Target, a DUF3907 domain-containing protein: MSNSMVENQTEQVSAFLEEVIALMTNYVNYHSLPSLLKEAPTGDKNYYEGLLAAVRRLLVFCEEGLDACLILLNSQPFRKTAAEKTLYKIYHQVIAEFFSPKNDQWYENSRSAYTGKNSIVFQRTPPSSMVKVMKELEGKFQTMREELEYYETDYQTKMLHKY

Starting binder, an 89-residue minibinder: SDDDDDDEDAMAELTEEERAALLRVAEALLELVEDGRINDEFYAVHRRLLGLLGPRFARMRARLQISVARREYHKTARQLRYFIRRLKQ

Predicted structure:
Amino acid sequence: MSNSMVENQTEQVSAFLEEVIALMTNYVNYHSLPSLLKEAPTGDKNYYEGLLAAVRRLLVFCEEGLDACLILLNSQPFRKTAAEKTLYKIYHQVIAEFFSPKNDQWYENSRSAYTGKNSIVFQRTPPSSMVKVMKELEGKFQTMREELEYYETDYQTKMLHKY
Amino acid sequence: SDDDDDDEDAMAELTEEERAALLRVAEALLELVEDGRINDEFYAVHRRLLGLLGPRFARMRARLQISVARREYHKTARQLRYFIRRLKQ
Repeated sequence: MSNSMVENQTEQVSAFLEEVIALMTNYVNYHSLPSLLKEAPTGDKNYYEGLLAAVRRLLVFCEEGLDACLILLNSQPFRKTAAEKTLYKIYHQVIAEFFSPKNDQWYENSRSAYTGKNSIVFQRTPPSSMVKVMKELEGKFQTMREELEYYETDYQTKMLHKY
Repeated sequence: SDDDDDDEDAMAELTEEERAALLRVAEALLELVEDGRINDEFYAVHRRLLGLLGPRFARMRARLQISVARREYHKTARQLRYFIRRLKQ
């Protein structure tokens, strides 16, 4: 028997979350506000604080999402309906947040959305270290946004028809 | 089976020849959309892909029809990258 699509997606999402958690954890462990100002002495202190806050916020959402995925994957039997709700939450709280964070520290350029590359635009001049880590993250987030497209619109429509 | 699994069943049933044809046309369409070339060639390749998808890839066929009809080509590109990735697995 093959795994269901939802179980396979949950496995993919857990692996994705582990990778991006590692990248973001490493970044915030080595790039404090004083470190960023040393890197770019004329940098915007308040903007740098906002960037770090956005990364830390996203990291919390990723960690919560990973915990939920691991609970589902360790459940016998695999609970498909609970997993769909979890993937829906991860899509909107993690994936969508990356491309459009609530504190507006960066945004997605609509022209670059065709290629799925180099689409992140910072509101102000970021430190070079942030540009680098965001480039590493963007590809992974873009791939996962593609894998979870069902949860952008189709899942919500399906739930409405049940009622 | 669940509607979500129908495309996976179709994917598993592809011959090597069918898989190669789908991949070639999907990659050609992706290149056109990523380059911003929404021209007569784009629509011809799009029609060819819909034909190859046929009724057995009904969900993917519908998604590609809708995104192109709405001129939401960034979604078309996402759909193609997803489909190409599945074909290569």

The site is largely helical. Binder helix 5 lies against target A113 and Y114 and an acidic stretch comprising target E146, E147, E149 and E152. Binder helix 2 touches target T115, helix 4 reaches target D154, and the acidic N-terminus lies near target M5, K80 and Y150. All structures and effects described here come from computational prediction rather than measurement. Each variant is compared with the parent sequence, the best design up to that point, and all replacements are in the binder.

## Variant 1

R78->Y, R81->L and R85->T remove three arginines from helix 5. R78 contacts target R145, E146 and E152; R81 pairs with target E146 and hydrogen-bonds to the target Y114 backbone; R85 bridges target E146 and E147. The model indicates that these replacements weaken the interface, and the parent sequence is kept. No reliable pose emerges. Loss of positive charge opposite the glutamates is a likely cause, although no single replacement is isolated.

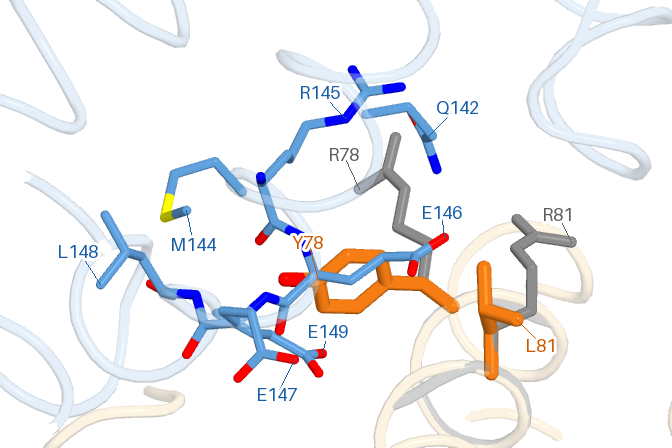
R78->Y and R81->L laid onto the parent pose, with old side chains gray, new ones orange and target residues, including R145, E146 and E149, blue. Only one of the repeated predictions is pictured each time, with dashes for its possible hydrogen bonds; the description keeps to bonds found in a majority of the models.

## Variant 2

E8->W changes a helix 1 residue with no steady target contact, while Q79->H changes a helix 5 residue that hydrogen-bonds to target E149. Introducing both raises predicted affinity, and they are carried forward. W8 rests against target S4, M5 and N8, and H79 touches target E149 without the hydrogen bond. The surface buried by the indole may outweigh a lost salt bridge between binder D2 and target K80, though H79 could also contribute.

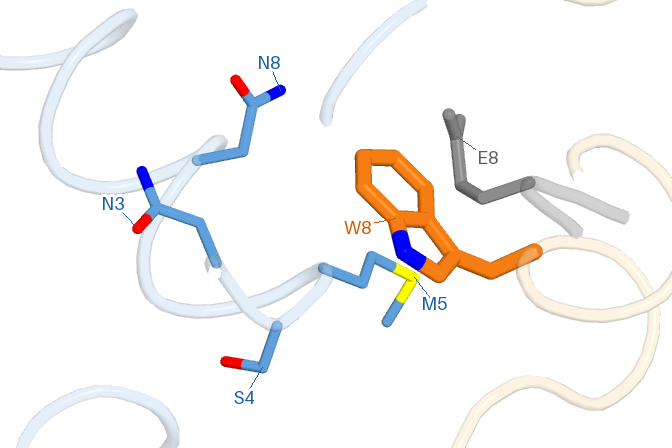
E8->W with target N3, S4, M5 and N8.

## Variant 3

D3->A alters a non-contacting helix 1 residue, and R78->K alters the arginine lying against target R145 and E146. The computed result is a probable large loss in affinity, so neither is kept. The binder cannot be placed with confidence. Lysine preserves the charge, so if position 78 is responsible, arginine's reach or flat guanidinium group may be what matters.

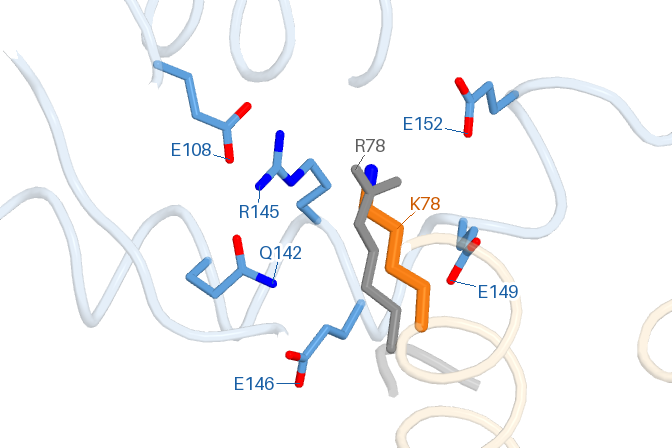
R78->K with target residues including R145, E146, E149 and E152.

## Variant 4

R59->I replaces a helix 4 residue that grazes target Y150 and D154, and H79->R replaces the ring against target E149. This variant is expected to bind less tightly than the parent sequence and is dropped. I59 makes no steady contact, and binder W8 loses target S4. New salt bridges, from R79 to target E149 and binder D2 to target K80, apparently fail to offset the lost packing.

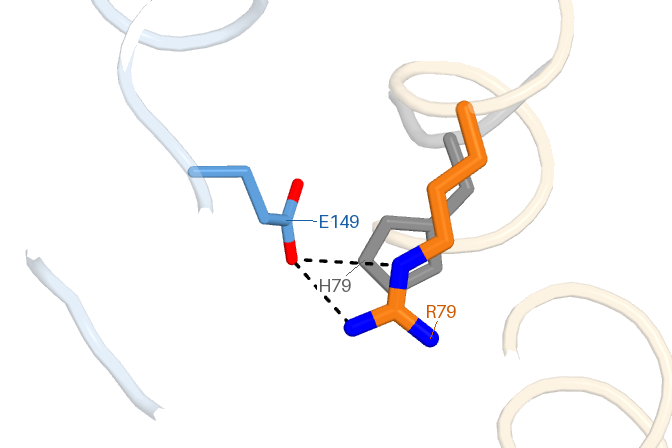
H79->R with target E149.

## Variant 5

E34->N changes the helix 2 contact with target T115, and R81->Y changes the arginine linking target Y114 and E146. Predicted recognition of the target is much poorer, and the parent sequence stands. There is no dependable pose. Tyrosine cannot reproduce the arginine's salt bridge, a plausible cause that cannot be separated from the effect of N34.

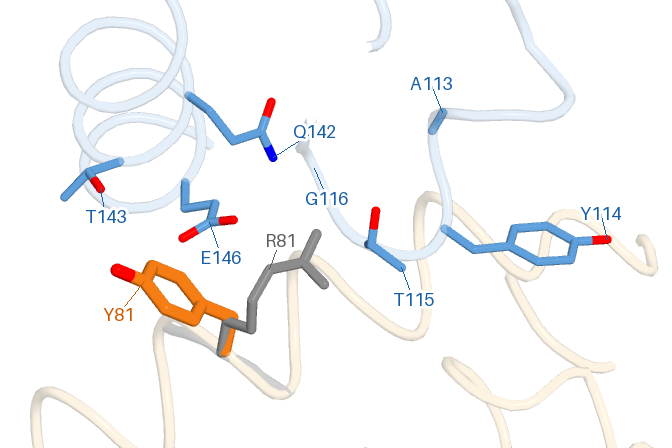
R81->Y laid onto the parent pose, with target residues including Y114, T115 and E146.

## Variant 6

H74->A trims a helix 5 residue that sits against target A113 and Y114. According to the model, this strengthens the interface, and A74 joins the parent sequence. Alanine keeps both contacts, while binder R86 gains a salt bridge to target E147 and binder W8 loses target S4. The smaller side chain may let helix 5 settle more favorably against the target.

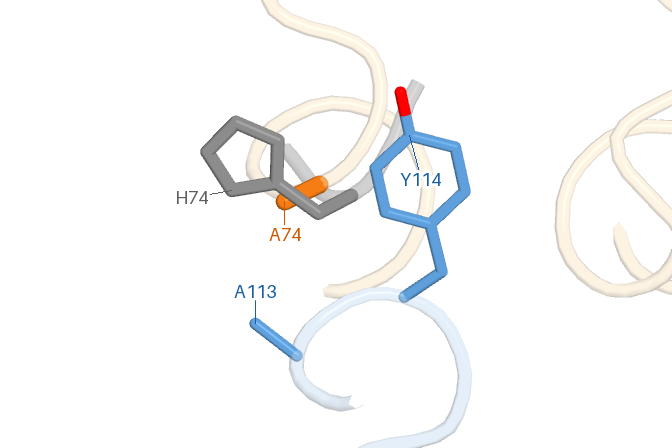
H74->A with target A113 and Y114.

## Variant 7

R59->W replaces a residue now resting on target Y150, and R85->P replaces the partner of target E146 and E147. Introducing the pair sharply lowers predicted affinity, and neither is retained. The bound arrangement is uncertain. Proline removes the charge and probably disturbs helix 5, while tryptophan may be too bulky at position 59.

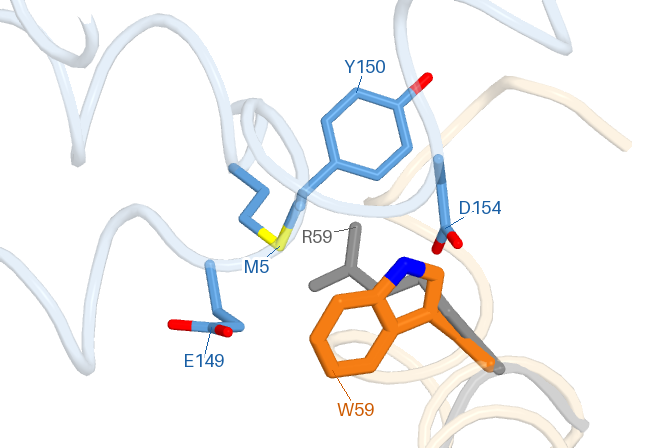
R59->W laid onto the parent pose, with target M5, E149, Y150 and D154.

## Variant 8

R63->Y changes a helix 4 residue that touches target Y150 and pairs with target D154; R85->N changes the arginine bridging target E146 and E147. The prediction reads as a probable loss in affinity, leaving the parent sequence unchanged. Y63 lies against target Y150, T153 and D154, hydrogen-bonding to the last, but N85 has no steady partner. Helix 5 contacts also shift: binder A74 gains a backbone hydrogen bond to target A113, binder R81 loses its bond to target Y114, and binder K75 loses its salt bridge to target E152. The added neutral contacts seem a poor exchange for the charge pairs.

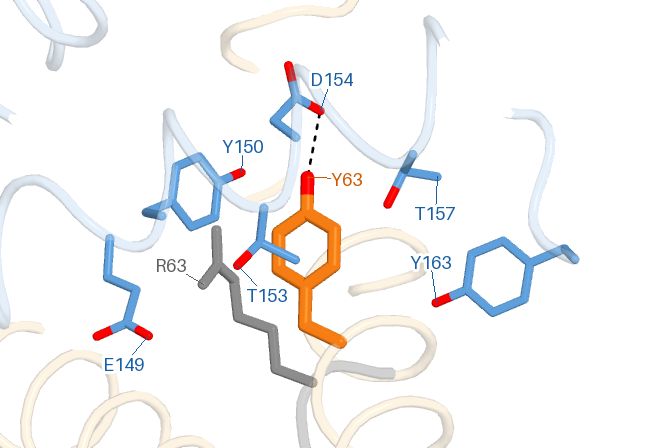
R63->Y with target residues including Y150, T153 and D154.

## Variant 9

A74->W enlarges the residue against target A113 and Y114, and R86->T replaces a helix 5 arginine paired with target E147. The variant is predicted to bind far less tightly than the parent sequence and is discarded. No trustworthy pose results. Crowding at position 74 would fit the advantage of alanine over histidine, although the lost charge may also count.

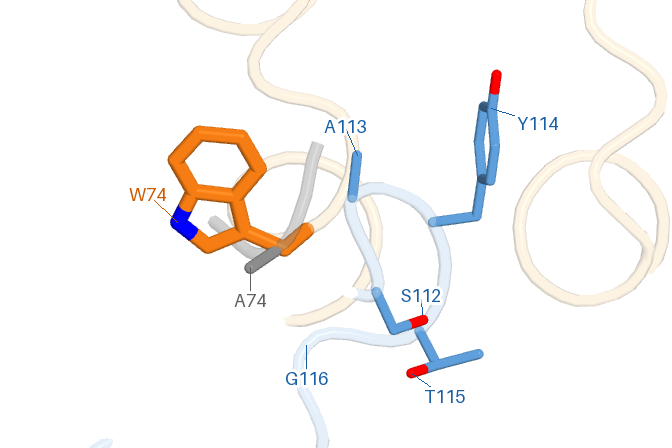
A74->W with target S112 through G116.

## Variant 10

D3->S in helix 1 and I66->E in helix 4 change residues without steady target contacts. Modelled recognition of the target is better, and both are carried forward. Neither new side chain engages the target, so the contacts do not explain the gain.

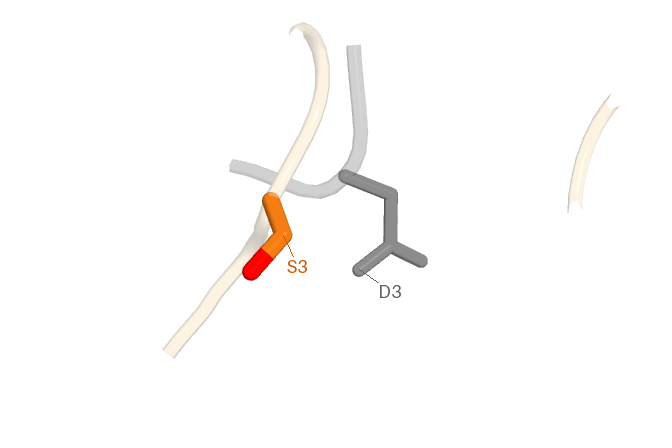
D3->S, with no target residue near enough to draw.

## Variant 11

D9->A in helix 1 and E16->P in helix 2 also affect residues lacking a steady target partner. The model leaves the interface about as strong as before, and the parent sequence is kept. Both positions remain unengaged. Binder D2 regains its salt bridge to target K80, again without evident benefit.

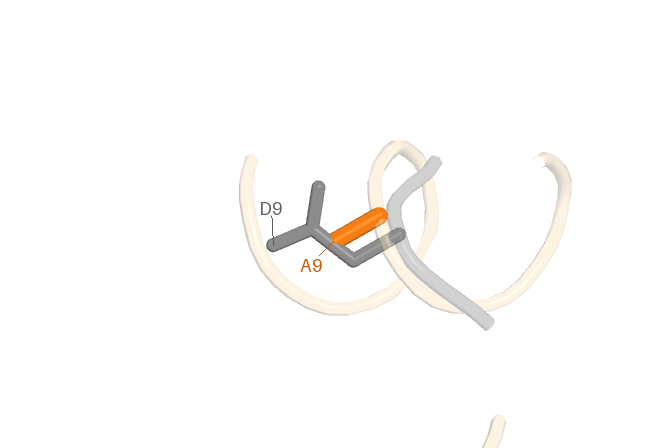
D9->A, with no target residue within drawing range.

## Variant 12

D35->Q, G36->M and R78->K are combined. D35 in helix 2 brushes target R111, and G36 in the following loop brushes target R111 and Y114. R78 lies against target R145 and E146 and now pairs with target E149. Introducing all three greatly lowers predicted affinity, and none is kept. The pose is unresolved. A second such result with K78 suggests a need for arginine, although neither variant tests it alone and losing glycine could strain the loop.

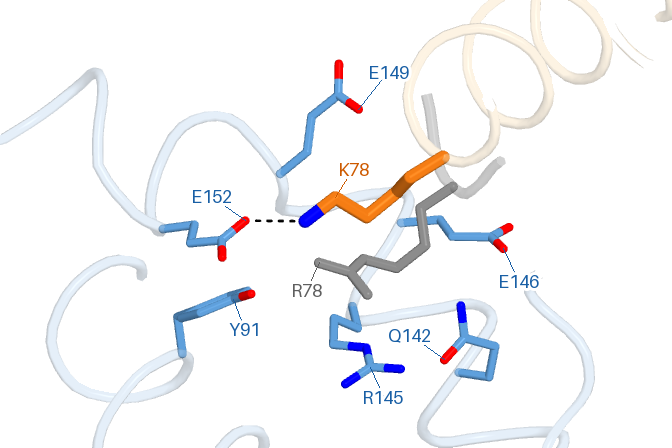
R78->K with target residues including Q142, R145, E146 and E149.

## Variant 13

D9->A alone removes a helix 1 charge that has no steady target contact. The calculation suggests no real difference in affinity, and D9 stays. Alanine makes no steady contact either, consistent with a position that matters little to the interface.

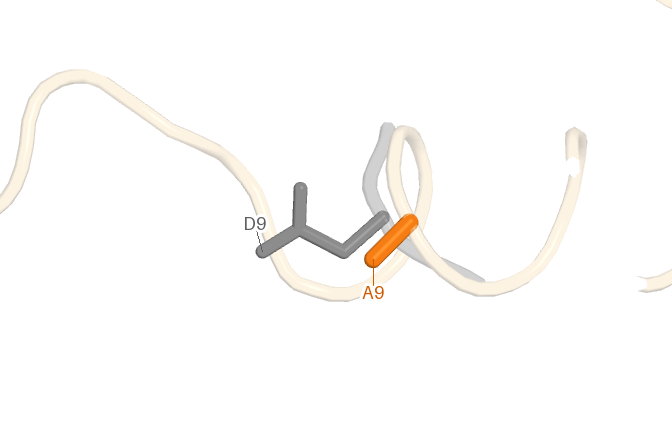
D9->A, with no target residue close enough to show.

## Variant 14

W8->E and H79->Q restore two starting residues, accompanied by D35->A. W8 rests on target M5 and N8, H79 on target E149, and D35 skims target R111. This variant is expected to bind much less tightly than the parent sequence and is set aside. E8 retains only target M5, Q79 scarcely reaches target E149, and A35 has no steady contact. Binder R63 also switches from target D154 to E149. Reduced packing at positions 8 and 79 is a likely cause, in agreement with variant 2.

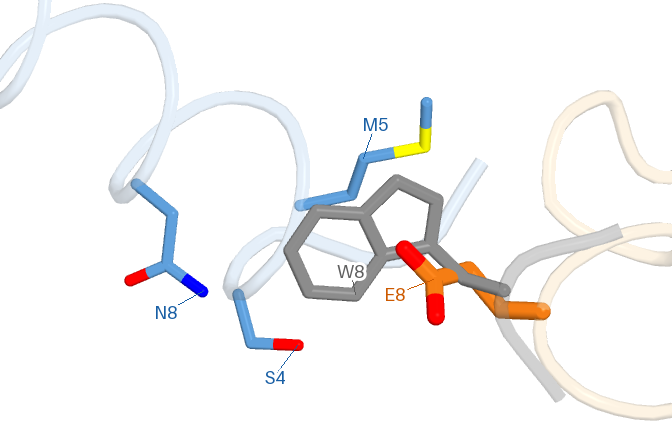
W8->E with target S4, M5 and N8.

## Variant 15

D4->S changes a helix 1 residue in marginal contact with target M5 and Y150, and R59->M changes another neighbor of target Y150. Predicted recognition of the target improves, and both enter the parent sequence. Binder S4 settles against target M5 and Y150, M59 contacts target Y150 and D154, and binder W8 gains a hydrogen bond to the target N3 backbone. Serine may ease repulsion near target E84, while flexible, unbranched methionine may fit better than isoleucine or tryptophan; their contributions are not separated.

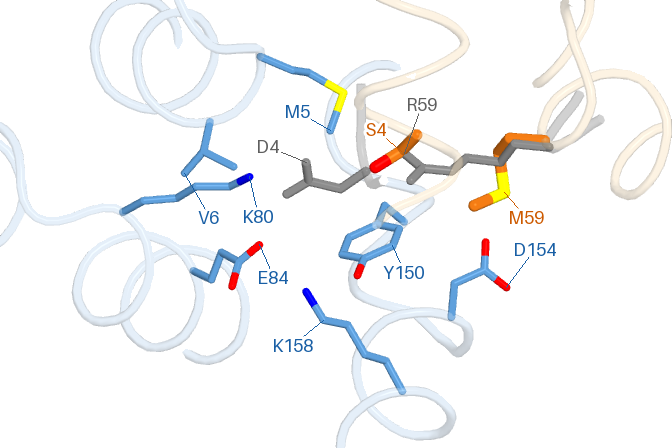
D4->S and R59->M with target residues including M5, E84, Y150 and D154.

## Variant 16

R81->W and R86->L put hydrophobic residues in place of the arginine linking target Y114 and E146 and the one paired with target E147. The model indicates a much weaker interface, and both are rejected. It finds no reliable placement. As in the other variants that replace R81, lost charge pairing and backbone hydrogen bonding are plausible causes.

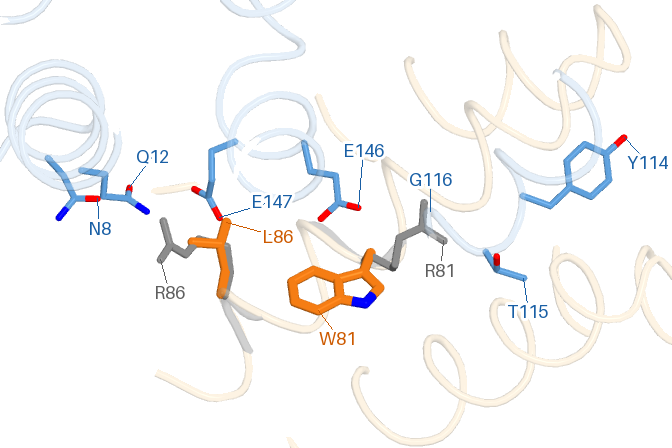
R81->W and R86->L laid onto the parent pose, with target residues including Y114, E146 and E147.

## Variant 17

D7->E, Y43->F and A58->P affect helices 1, 3 and 4, at positions without steady target contacts. Introducing them raises predicted affinity, and all are kept. The new residues remain unengaged, but binder D5 regains a hydrogen bond to the target M5 backbone. An indirect adjustment of the fold is possible, though the contacts do not show which replacement is responsible.

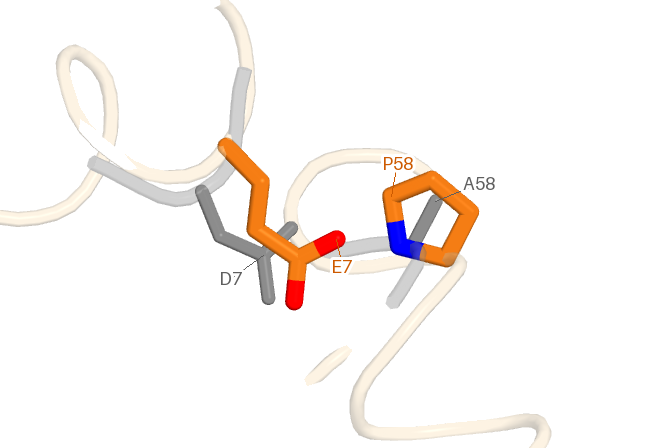
D7->E and A58->P, with no target residue near enough to draw.

## Final design and target preferences

The best design overall is variant 17: SDSSDDEWDAMAELTEEERAALLRVAEALLELVEDGRINDEFFAVHRRLLGLLGPRFPMMRARLQESVARREYAKTARHLRYFIRRLKQ

It carries D3->S, D4->S, D7->E, E8->W, Y43->F, A58->P, R59->M, I66->E, H74->A and Q79->H. Its interface is modelled with confidence and predicted to be far better than that of the starting binder.

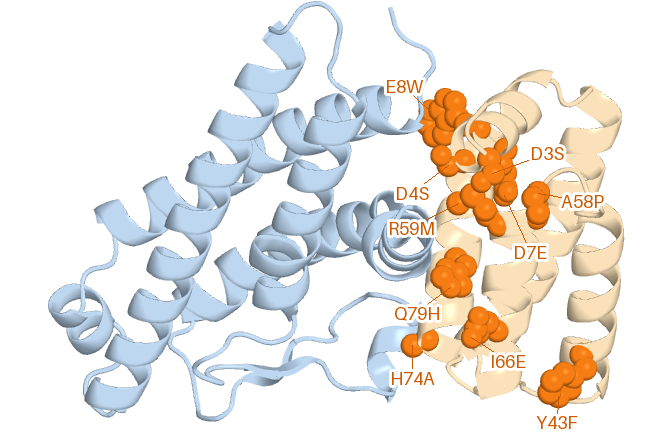
The final complex, with the target pale blue, the binder pale orange and side chains that differ from the start as orange spheres.

The predictions favor a positively charged helix 5 facing the target's glutamates, with binder R78, R81 and R85 engaging target E146, E147 and E149, supported by binder K75 and Y82. Beside target A113 and Y114 they favor a small residue at binder position 74, the only gain traced to a single replacement. Binder H79 against target E149 and binder R63 paired with target D154 extend this surface. Around target M5 and Y150, the favored binder combination is a large aromatic at position 8, a small neutral residue at 4 and a flexible hydrophobic one at 59.

The predictions disfavor exchanging the helix 5 interface arginines for neutral residues, lysine at position 78, bulk at 74 and proline at 85, although most of these inferences rest on combined replacements. An added salt bridge, such as binder D2 with target K80, does not by itself signal higher predicted affinity.